The surface covered by the binder lies mostly along two helical stretches of the bacterial DNA repair protein RadC, where greasy side chains sit among charged ones. The sequence shown may be just one domain of the protein.

Target: MKAIKQWQAEERPREKMATKGADALSNAELLAIILHTGDSGLTAVDLGRELIDLAGGSLKDLADMTPDKMTTLKGIGPAKAVTIAAAVELGKRIALDRCEELPRIYSSKAVADMMRPQMEGLLHEECWVLYLNRANRLIGKERISSGGVTSTVMDIKIIAKKAVEKLAGSIILLHNHPSGTVAPSAEDRRQTTALRKAVSLFDIDLMDHIIFGNSRYFSFCDEGI

Starting binder: DDDDDDVFIDFDAEDLELIIEILEDMLEDAEENADTEEARALLRFLRFLLRQIREALENGGGRVHLSQRERQEVAALFRLFDRERDQ

The predicted pose of the binder on its target:
Amino acid sequence: MKAIKQWQAEERPREKMATKGADALSNAELLAIILHTGDSGLTAVDLGRELIDLAGGSLKDLADMTPDKMTTLKGIGPAKAVTIAAAVELGKRIALDRCEELPRIYSSKAVADMMRPQMEGLLHEECWVLYLNRANRLIGKERISSGGVTSTVMDIKIIAKKAVEKLAGSIILLHNHPSGTVAPSAEDRRQTTALRKAVSLFDIDLMDHIIFGNSRYFSFCDEGI
Amino acid sequence: DDDDDDVFIDFDAEDLELIIEILEDMLEDAEENADTEEARALLRFLRFLLRQIREALENGGGRVHLSQRERQEVAALFRLFDRERDQ
């Protein structure tokens, strides 16, 4: 009688996952599936909840917990602790794989070819920033304005803040000239210098500024500016 | 630690005003989220740096000496406080 009822309770998270998907489960229910069974009158869900609480209340805290600390919880022995540690390690490796598949930027031409669909044929100026990590991999791109390269202090602050938030090591500034000319204006050169100085405070390099026009582009880096 | 790779950055008054605004925005966000001794120490350093830059602006601009380590510490401080706020 007891073993049948307890066995049915421990199957509920698996049934919920199969019918409603993983997004429907709590963290404790996910851990219950991994733990398989409870112990000492606790269901696997109860045990998963207590493990999260022992860690500090978050999955981040659980990810930092050693297997030895996990075994201080009654019902989690070495086998269950190793099982949880393996699941955490797989999660860390999945996150790392996604980061390492980011495209690498190795030339102004590569940037221009990638961004041409966004920048070509516009009837107005747009300004974009690419954020790169220290391995020169693209980690983000963002439109900053739809009226040209920004000269406002507020926009440069936004670029610098986001670059730091994304853990960028460098950025690339992009904009287009609807006229079709690609030569930088005096204002383009001034704003490039101001942005470079601003992000250098945070050890971030303005790697290039690229101007698009009429299926052509100008690169500050290629021209030695 | 003293670092022989120190860099001097030439700032005019417009540059210093821009830097002040950037640092003020970073400080405002960071003050709301500082909750460790390490974070508070870095925050005190950032406040000290901002005061030096404001003094340079009052004197009409000039060259500001920032070591590469100091620039990296500013960026690290912002990452620390932003990460704590988002979690």

Every effect on binding described here, like every structure, comes from a prediction model and has not been tested at the bench. The binder has 87 residues, so any residue numbered above 100 belongs to the target.

At the start, the binder's first helix lays L18, I22, L23 and M26 across a patch that includes I156, L201 and F202, while D15 and D29 form salt bridges with K197 and K161. The third helix reaches F202, D203, V164 and L167, and the first strand makes a backbone hydrogen bond to K197. This binder is the current lead until a design outscores it.

The first design is D15E/M26H/D82Y. D15 pairs with K197, M26 rests on F202, and D82 sits near the like-charged E165. By the model, the design is far more likely to bind, and it becomes the current lead. E15 keeps the salt bridge, H26 spreads over K161, V164 and F202, and Y82 lies against V164 and E165. Trading a repelled carboxylate for a ring that covers V164 is a plausible benefit, though the three replacements cannot be separated here.

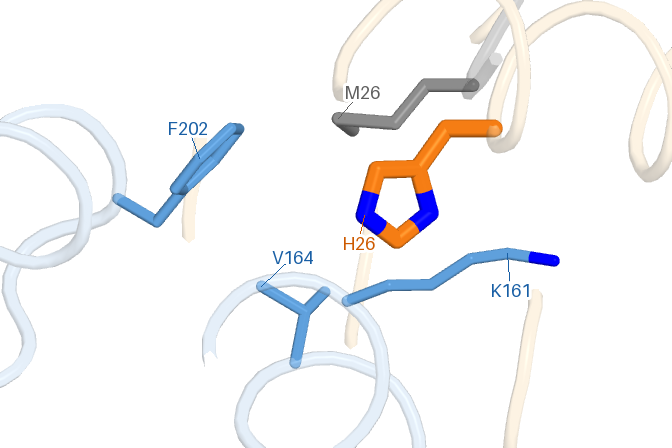
M26H beside K161, V164 and F202, with the old side chain gray, the new one orange and target residues blue, as in all the close-ups. Only one of the repeated predictions is pictured each time, with dashes for its possible hydrogen bonds; the text counts only contacts that most of the models share.

D10Y/R85Y changes D10, whose backbone bonds to K197, and R85, which only grazes E165. It scores far below the current lead. Y10 preserves the backbone bond, and Y85 finds no lasting partner. The contacts explain little, although losing charges that complement K197 and E165 may matter.

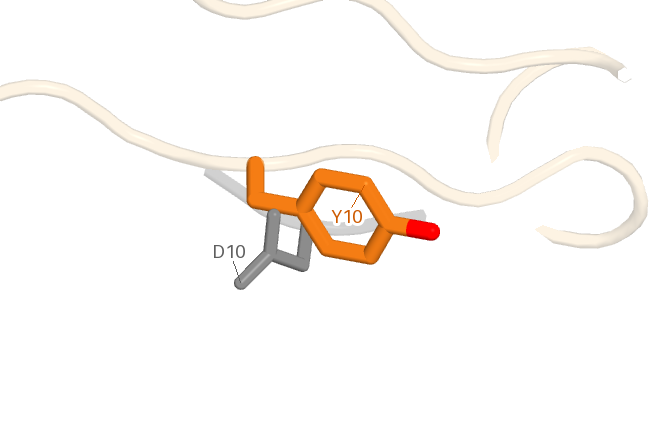
D10Y, with no target residue near enough to be drawn.

In I9H/D29Y, the old isoleucine lies against K197 and S200, and the old aspartate pairs with K161 while sitting near E165. The model finds binding much less likely. H9 adds a hydrogen bond to S200, but Y29 has no steady contact and H26 comes off F202. The lost salt bridge and packing probably outweigh the new bond.

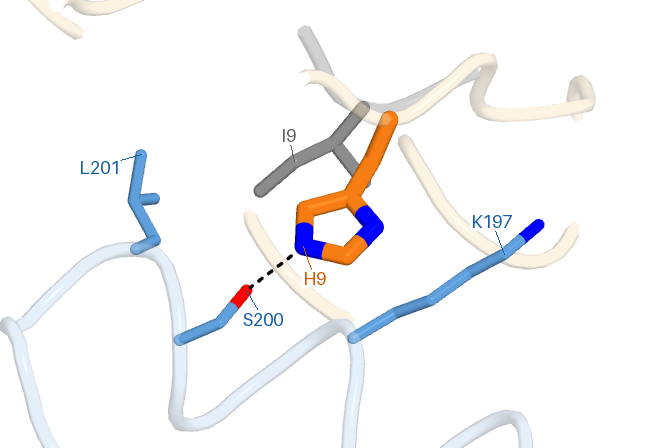
I9H with K197, S200 and L201.

V7Y/R71H/D86N alters three peripheral residues: V7 has no steady contact, R71 now just brushes S200 and D203, and D86 is marginally in touch with E165. This design falls far below the current lead. The model cannot place it on the target with confidence, and the faint original contacts do not explain why.

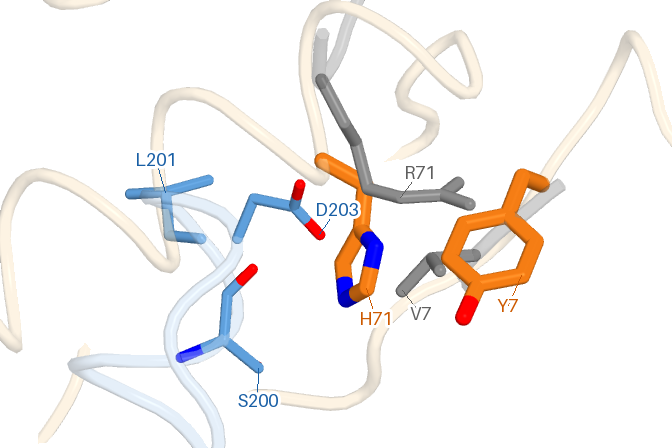
R71H and V7Y overlaid on the earlier pose, with S200, L201 and D203.

Next comes V64W/Y82R. V64, on the second strand, makes no regular contact with the target, while Y82 covers V164 and E165. The score is far below the current lead's. The binder shifts: R82 bonds to the backbone of V164 and reaches L167, and W64 hardly meets L201. Despite some new contacts elsewhere, I22 leaves K157 and H26 leaves K161 and F202, so either replacement may have unseated the first helix.

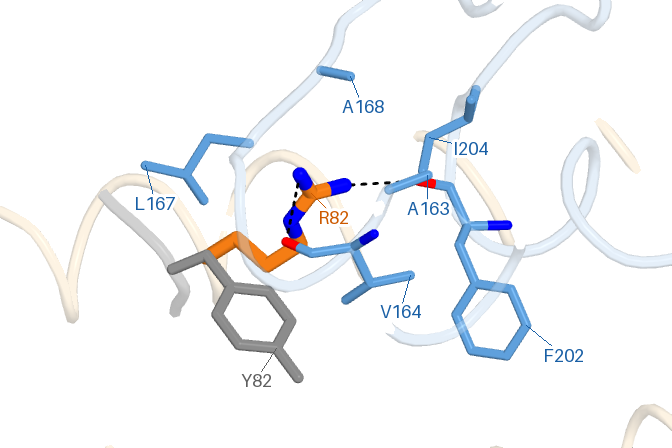
Y82R, with the old binder overlaid on the new pose, near V164, L167 and F202.

I9V/H26M shortens the residue lying on K197 and S200 and restores methionine where histidine touches K161, V164 and F202. It scores about level with the current lead, which is retained. V9 keeps only the K197 contact, while M26 has the same partners as H26. Position 26 seems to accept either side chain, which suggests that histidine was not the main source of the earlier gain.

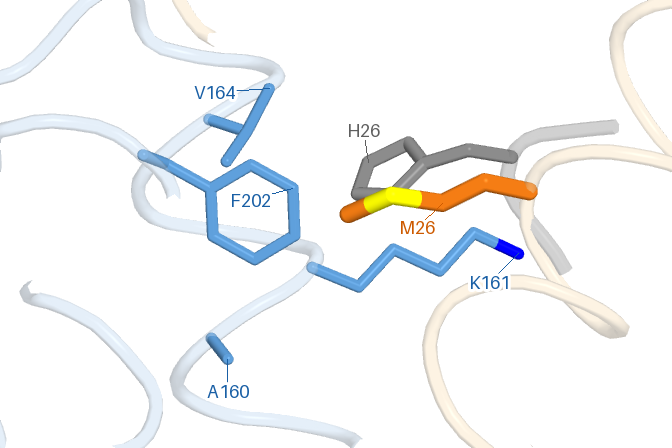
H26M among A160, K161, V164 and F202.

L18Y/E21W puts aromatic rings in place of L18, which nestles against I156 and K157, and E21, which skims K157. By the model, the result is far less likely to bind. Y18 touches V153 and I156, and W21 lies along K157. Further along the helix, the salt bridge to K161 passes from D29 to D25, hinting that the added bulk disturbs how the helix sits.

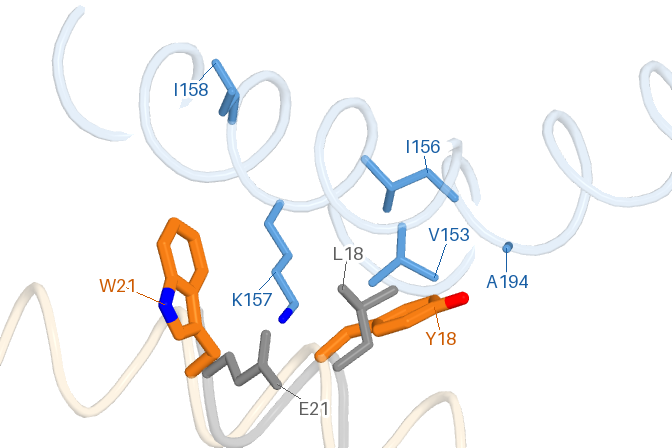
L18Y and E21W near V153, I156 and K157.

D29H/Y82N/R83F replaces the aspartate paired with K161, the tyrosine on V164 and E165, and an arginine at the fringe of L167. It scores well below the current lead, with no reliable placement on the target. Giving up a salt bridge and a broad ring together could account for this.

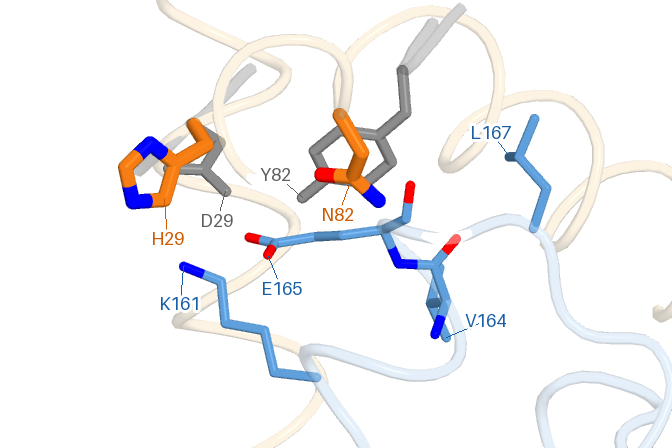
Y82N and D29H overlaid on the earlier pose, with K161, V164, E165 and L167.

In V7Y/D25S/L77D, only D25 starts with a steady target contact, resting against K161. The design scores plainly above the current lead and takes its place, with all three replacements carried forward. S25 still lies against K161 and also hydrogen-bonds to it, and Q72 settles against D203. Y7 and D77 have no steady contacts. The small hydroxyl may suit the lysine, but indirect effects of the other two cannot be excluded.

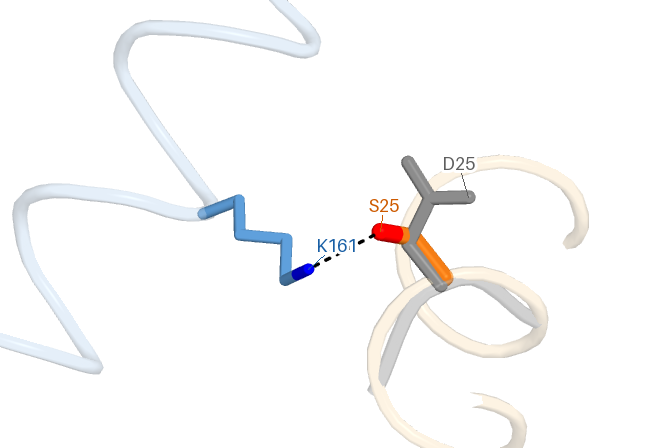
D25S next to K161.

D10A/H26Q/Q72N involves the backbone link to K197, the histidine over K161, V164 and F202, and the glutamine on D203. Binding becomes far less likely, by the model, which settles on no convincing arrangement. Glutamine may cover the greasy V164 and F202 less well than histidine or methionine, though either of the other replacements could be responsible.

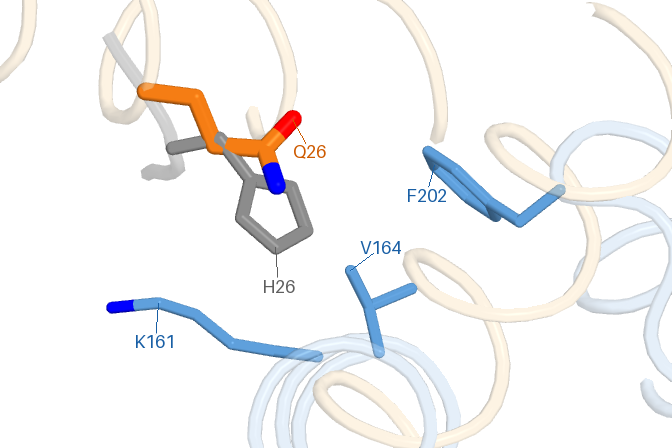
H26Q overlaid on the earlier pose, with K161, V164 and F202.

L23V/L66Y changes a leucine resting on F202 and another, in the second strand, that scarcely reaches L201. The pair scores far below the current lead. V23 now only grazes F202, and Y66 does no more with L201 than leucine did. A few contacts appear elsewhere, but S25 and R71 lose packing. Valine is probably too short for this spot, and it also favors helices less than leucine does.

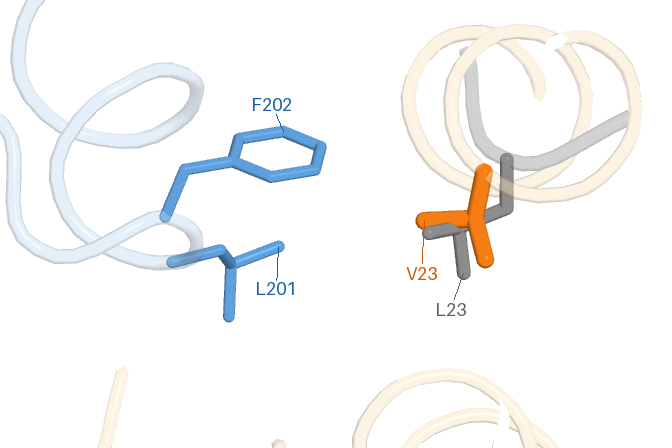
L23V beside L201 and F202.

With L18F/V74L/R85H, the residues replaced are L18 on I156 and K157, V74 on L201, and R85, which in the current lead forms a salt bridge with E165. The model rates this design much less likely to bind. L74 extends to F202, but F18 loses K157 and H85 has no steady partner. Histidine is shorter than arginine and mostly uncharged, so it is likely a poor match for E165.

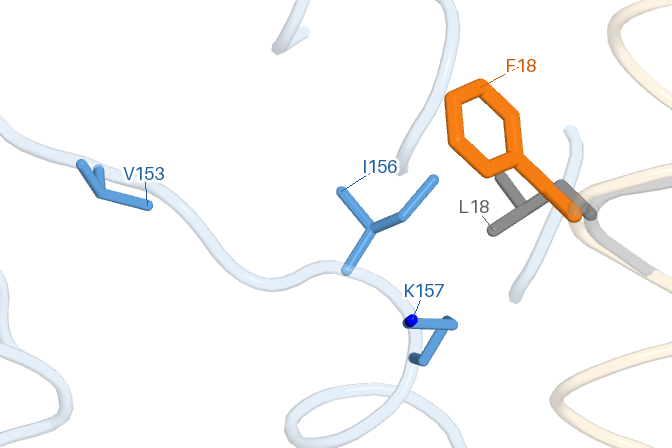
L18F with V153, I156 and K157.

I22F/L23I acts on the middle of the first helix, where I22 fits against K157, A160 and F202, and L23 also meets F202. The design lands far below the current lead, and its position on the target is uncertain. Both residues remain hydrophobic, so shape is the likely problem: a ring may crowd A160, and isoleucine branches closer to the backbone than leucine.

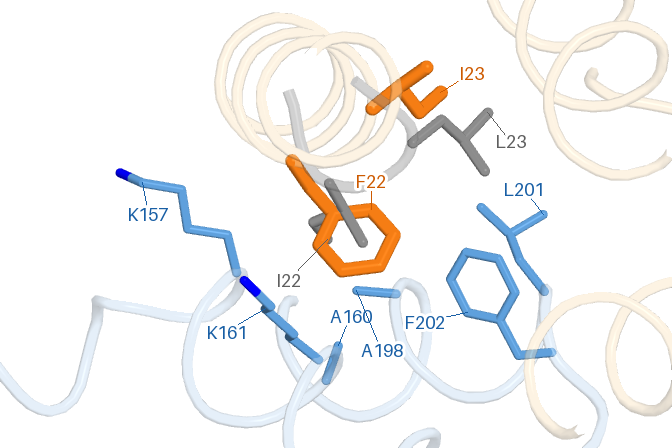
I22F and L23I near K157, A160, L201 and F202.

L66I/A75R/Y82R replaces a leucine at the edge of L201, an alanine against F202, and the tyrosine covering V164 and E165. By the model it is far less likely to bind, and no dependable complex emerges. A long, charged side chain may fit badly against F202, and Y82R has now appeared in two designs with large drops.

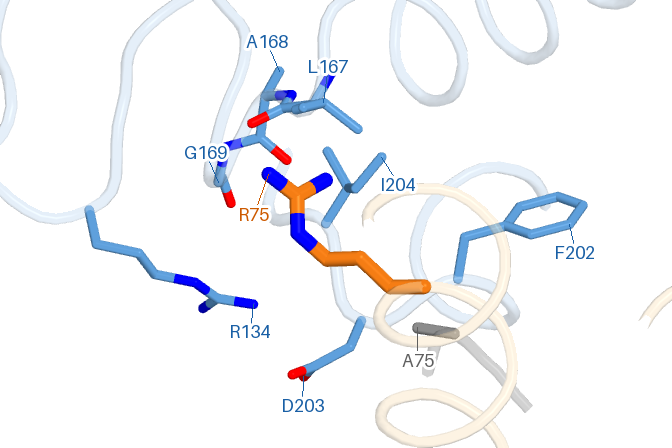
A75R overlaid on the earlier pose, with R134, L167, F202 and D203.

R71H/A75V changes that same alanine on F202, along with R71, which here lies on S200 and L201 and bonds to the backbone of S200. It scores clearly above the current lead and succeeds it. H71 bonds to the backbones of S200 and L201 and rests on D203, while V75 touches F202 and D203. Y7 now lies on S200 and L201 and hydrogen-bonds to S200, although I19, Q72 and V74 lose contacts. The shorter residue at 71 may make room for the tyrosine. V7Y and R71H fared badly together earlier, so that result probably reflects D86N or the different surrounding sequence.

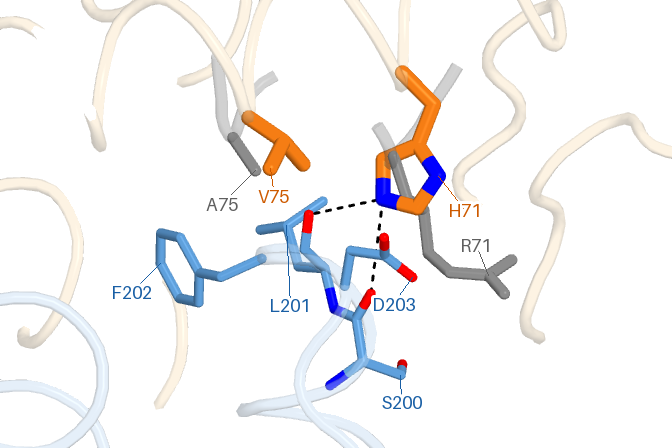
R71H and A75V with S200, L201, F202 and D203.

L18K/R85Y revisits the leucine on I156 and K157 and the arginine paired with E165. Its score is far below that of the current lead. K18 keeps I156 but brings a positive charge near R190, Y85 has no stable contact, and Y7 comes away from S200 and L201. Repulsion and the missing E165 salt bridge may both contribute. Like tyrosine and phenylalanine at 18, lysine fails to keep the K157 contact.

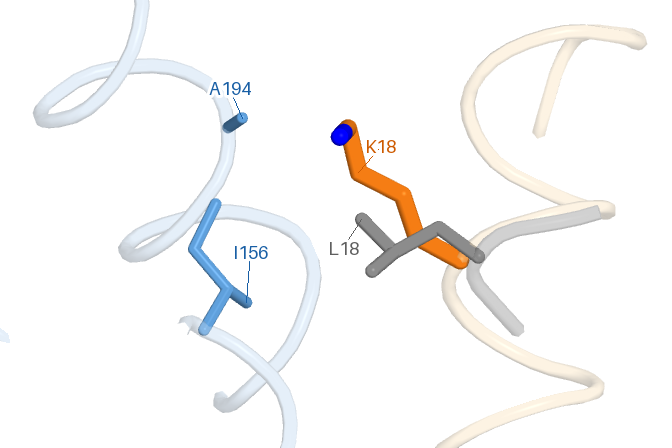
L18K, with the old binder overlaid on the new pose, near I156 and A194.

F11P/L49V/R85Q replaces F11, which leans on K197, L49, which reaches L201 from the second helix, and R85, the partner of E165. The model judges binding far less likely and cannot dock the design with confidence. Proline may distort the strand, valine has less reach, and glutamine cannot form a salt bridge, so any of the three could be the cause.

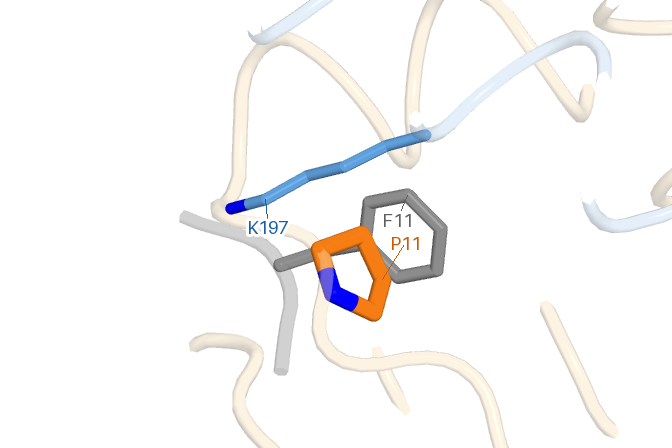
F11P overlaid on the earlier pose, with K197.

F11L/R79I/R85Q again changes the partners of K197 and E165, and also R79, which lies on L167 and bonds to its backbone despite the nearby positive R134. It scores far below the current lead, without a trustworthy placement. Isoleucine would remove the like charge, but its side chain cannot make the hydrogen bond. That loss may matter, as may the other two replacements.

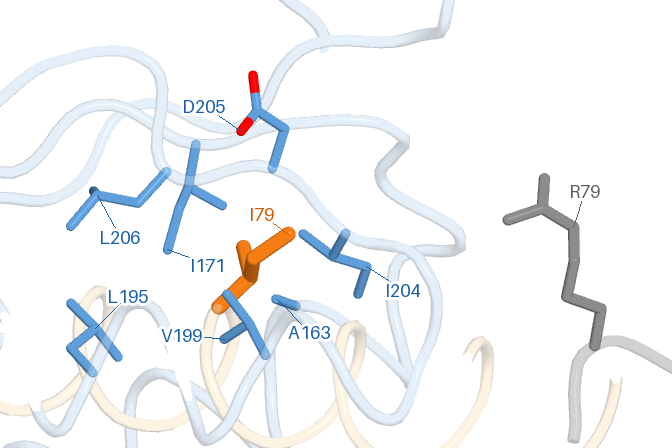
R79I overlaid on the earlier pose, with A163, I171, V199 and I204.

The best design overall is the lead established by R71H/A75V, which carries V7Y/D15E/D25S/M26H/R71H/A75V/L77D/D82Y relative to the start. By the model it is far more likely to bind than the starting binder, and its interface is predicted with confidence.

Final binder: DDDDDDYFIDFDAEELELIIEILESHLEDAEENADTEEARALLRFLRFLLRQIREALENGGGRVHLSQREHQEVVADFRLFYRERDQ

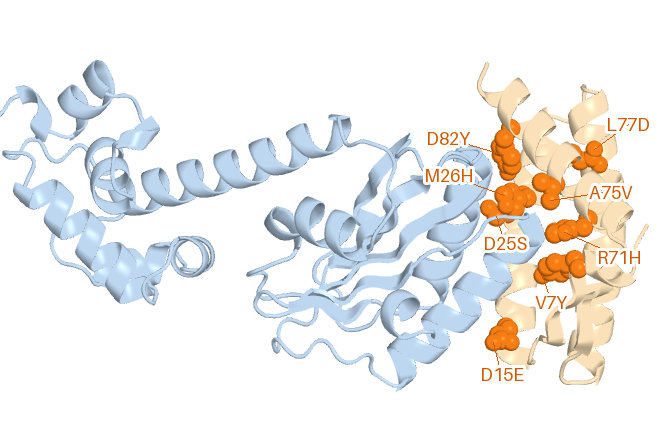
The whole final complex, with the target pale blue, the binder pale orange and the side chains that differ from the start as orange spheres.

What this target appears to want is a closely fitted nonpolar center with polar partners around it. Since replacements always came in groups, each single-position preference is an inference. The predictions favor medium-sized aliphatic side chains over I156, A160, L201 and F202, as supplied by L18, I22, L23, L49 and V75. They favor broad cover for V164, from F78, Y82 and histidine or methionine at 26. Around S200 and L201, they favor side chains that can hydrogen-bond, as Y7 and H71 do.

At the rim, the favored design matches the target's charges: E14 with R190, E15 with K197, E21 with K157, D29 and the hydroxyl of S25 with K161, and R85 with E165. It also keeps D10's backbone bond to K197 and R79's bond to the backbone of L167. The predictions argue against rings at 18 or 22, a positive charge at 18, valine or isoleucine at 23, arginine at 75, and giving up D29, Y82 or R85.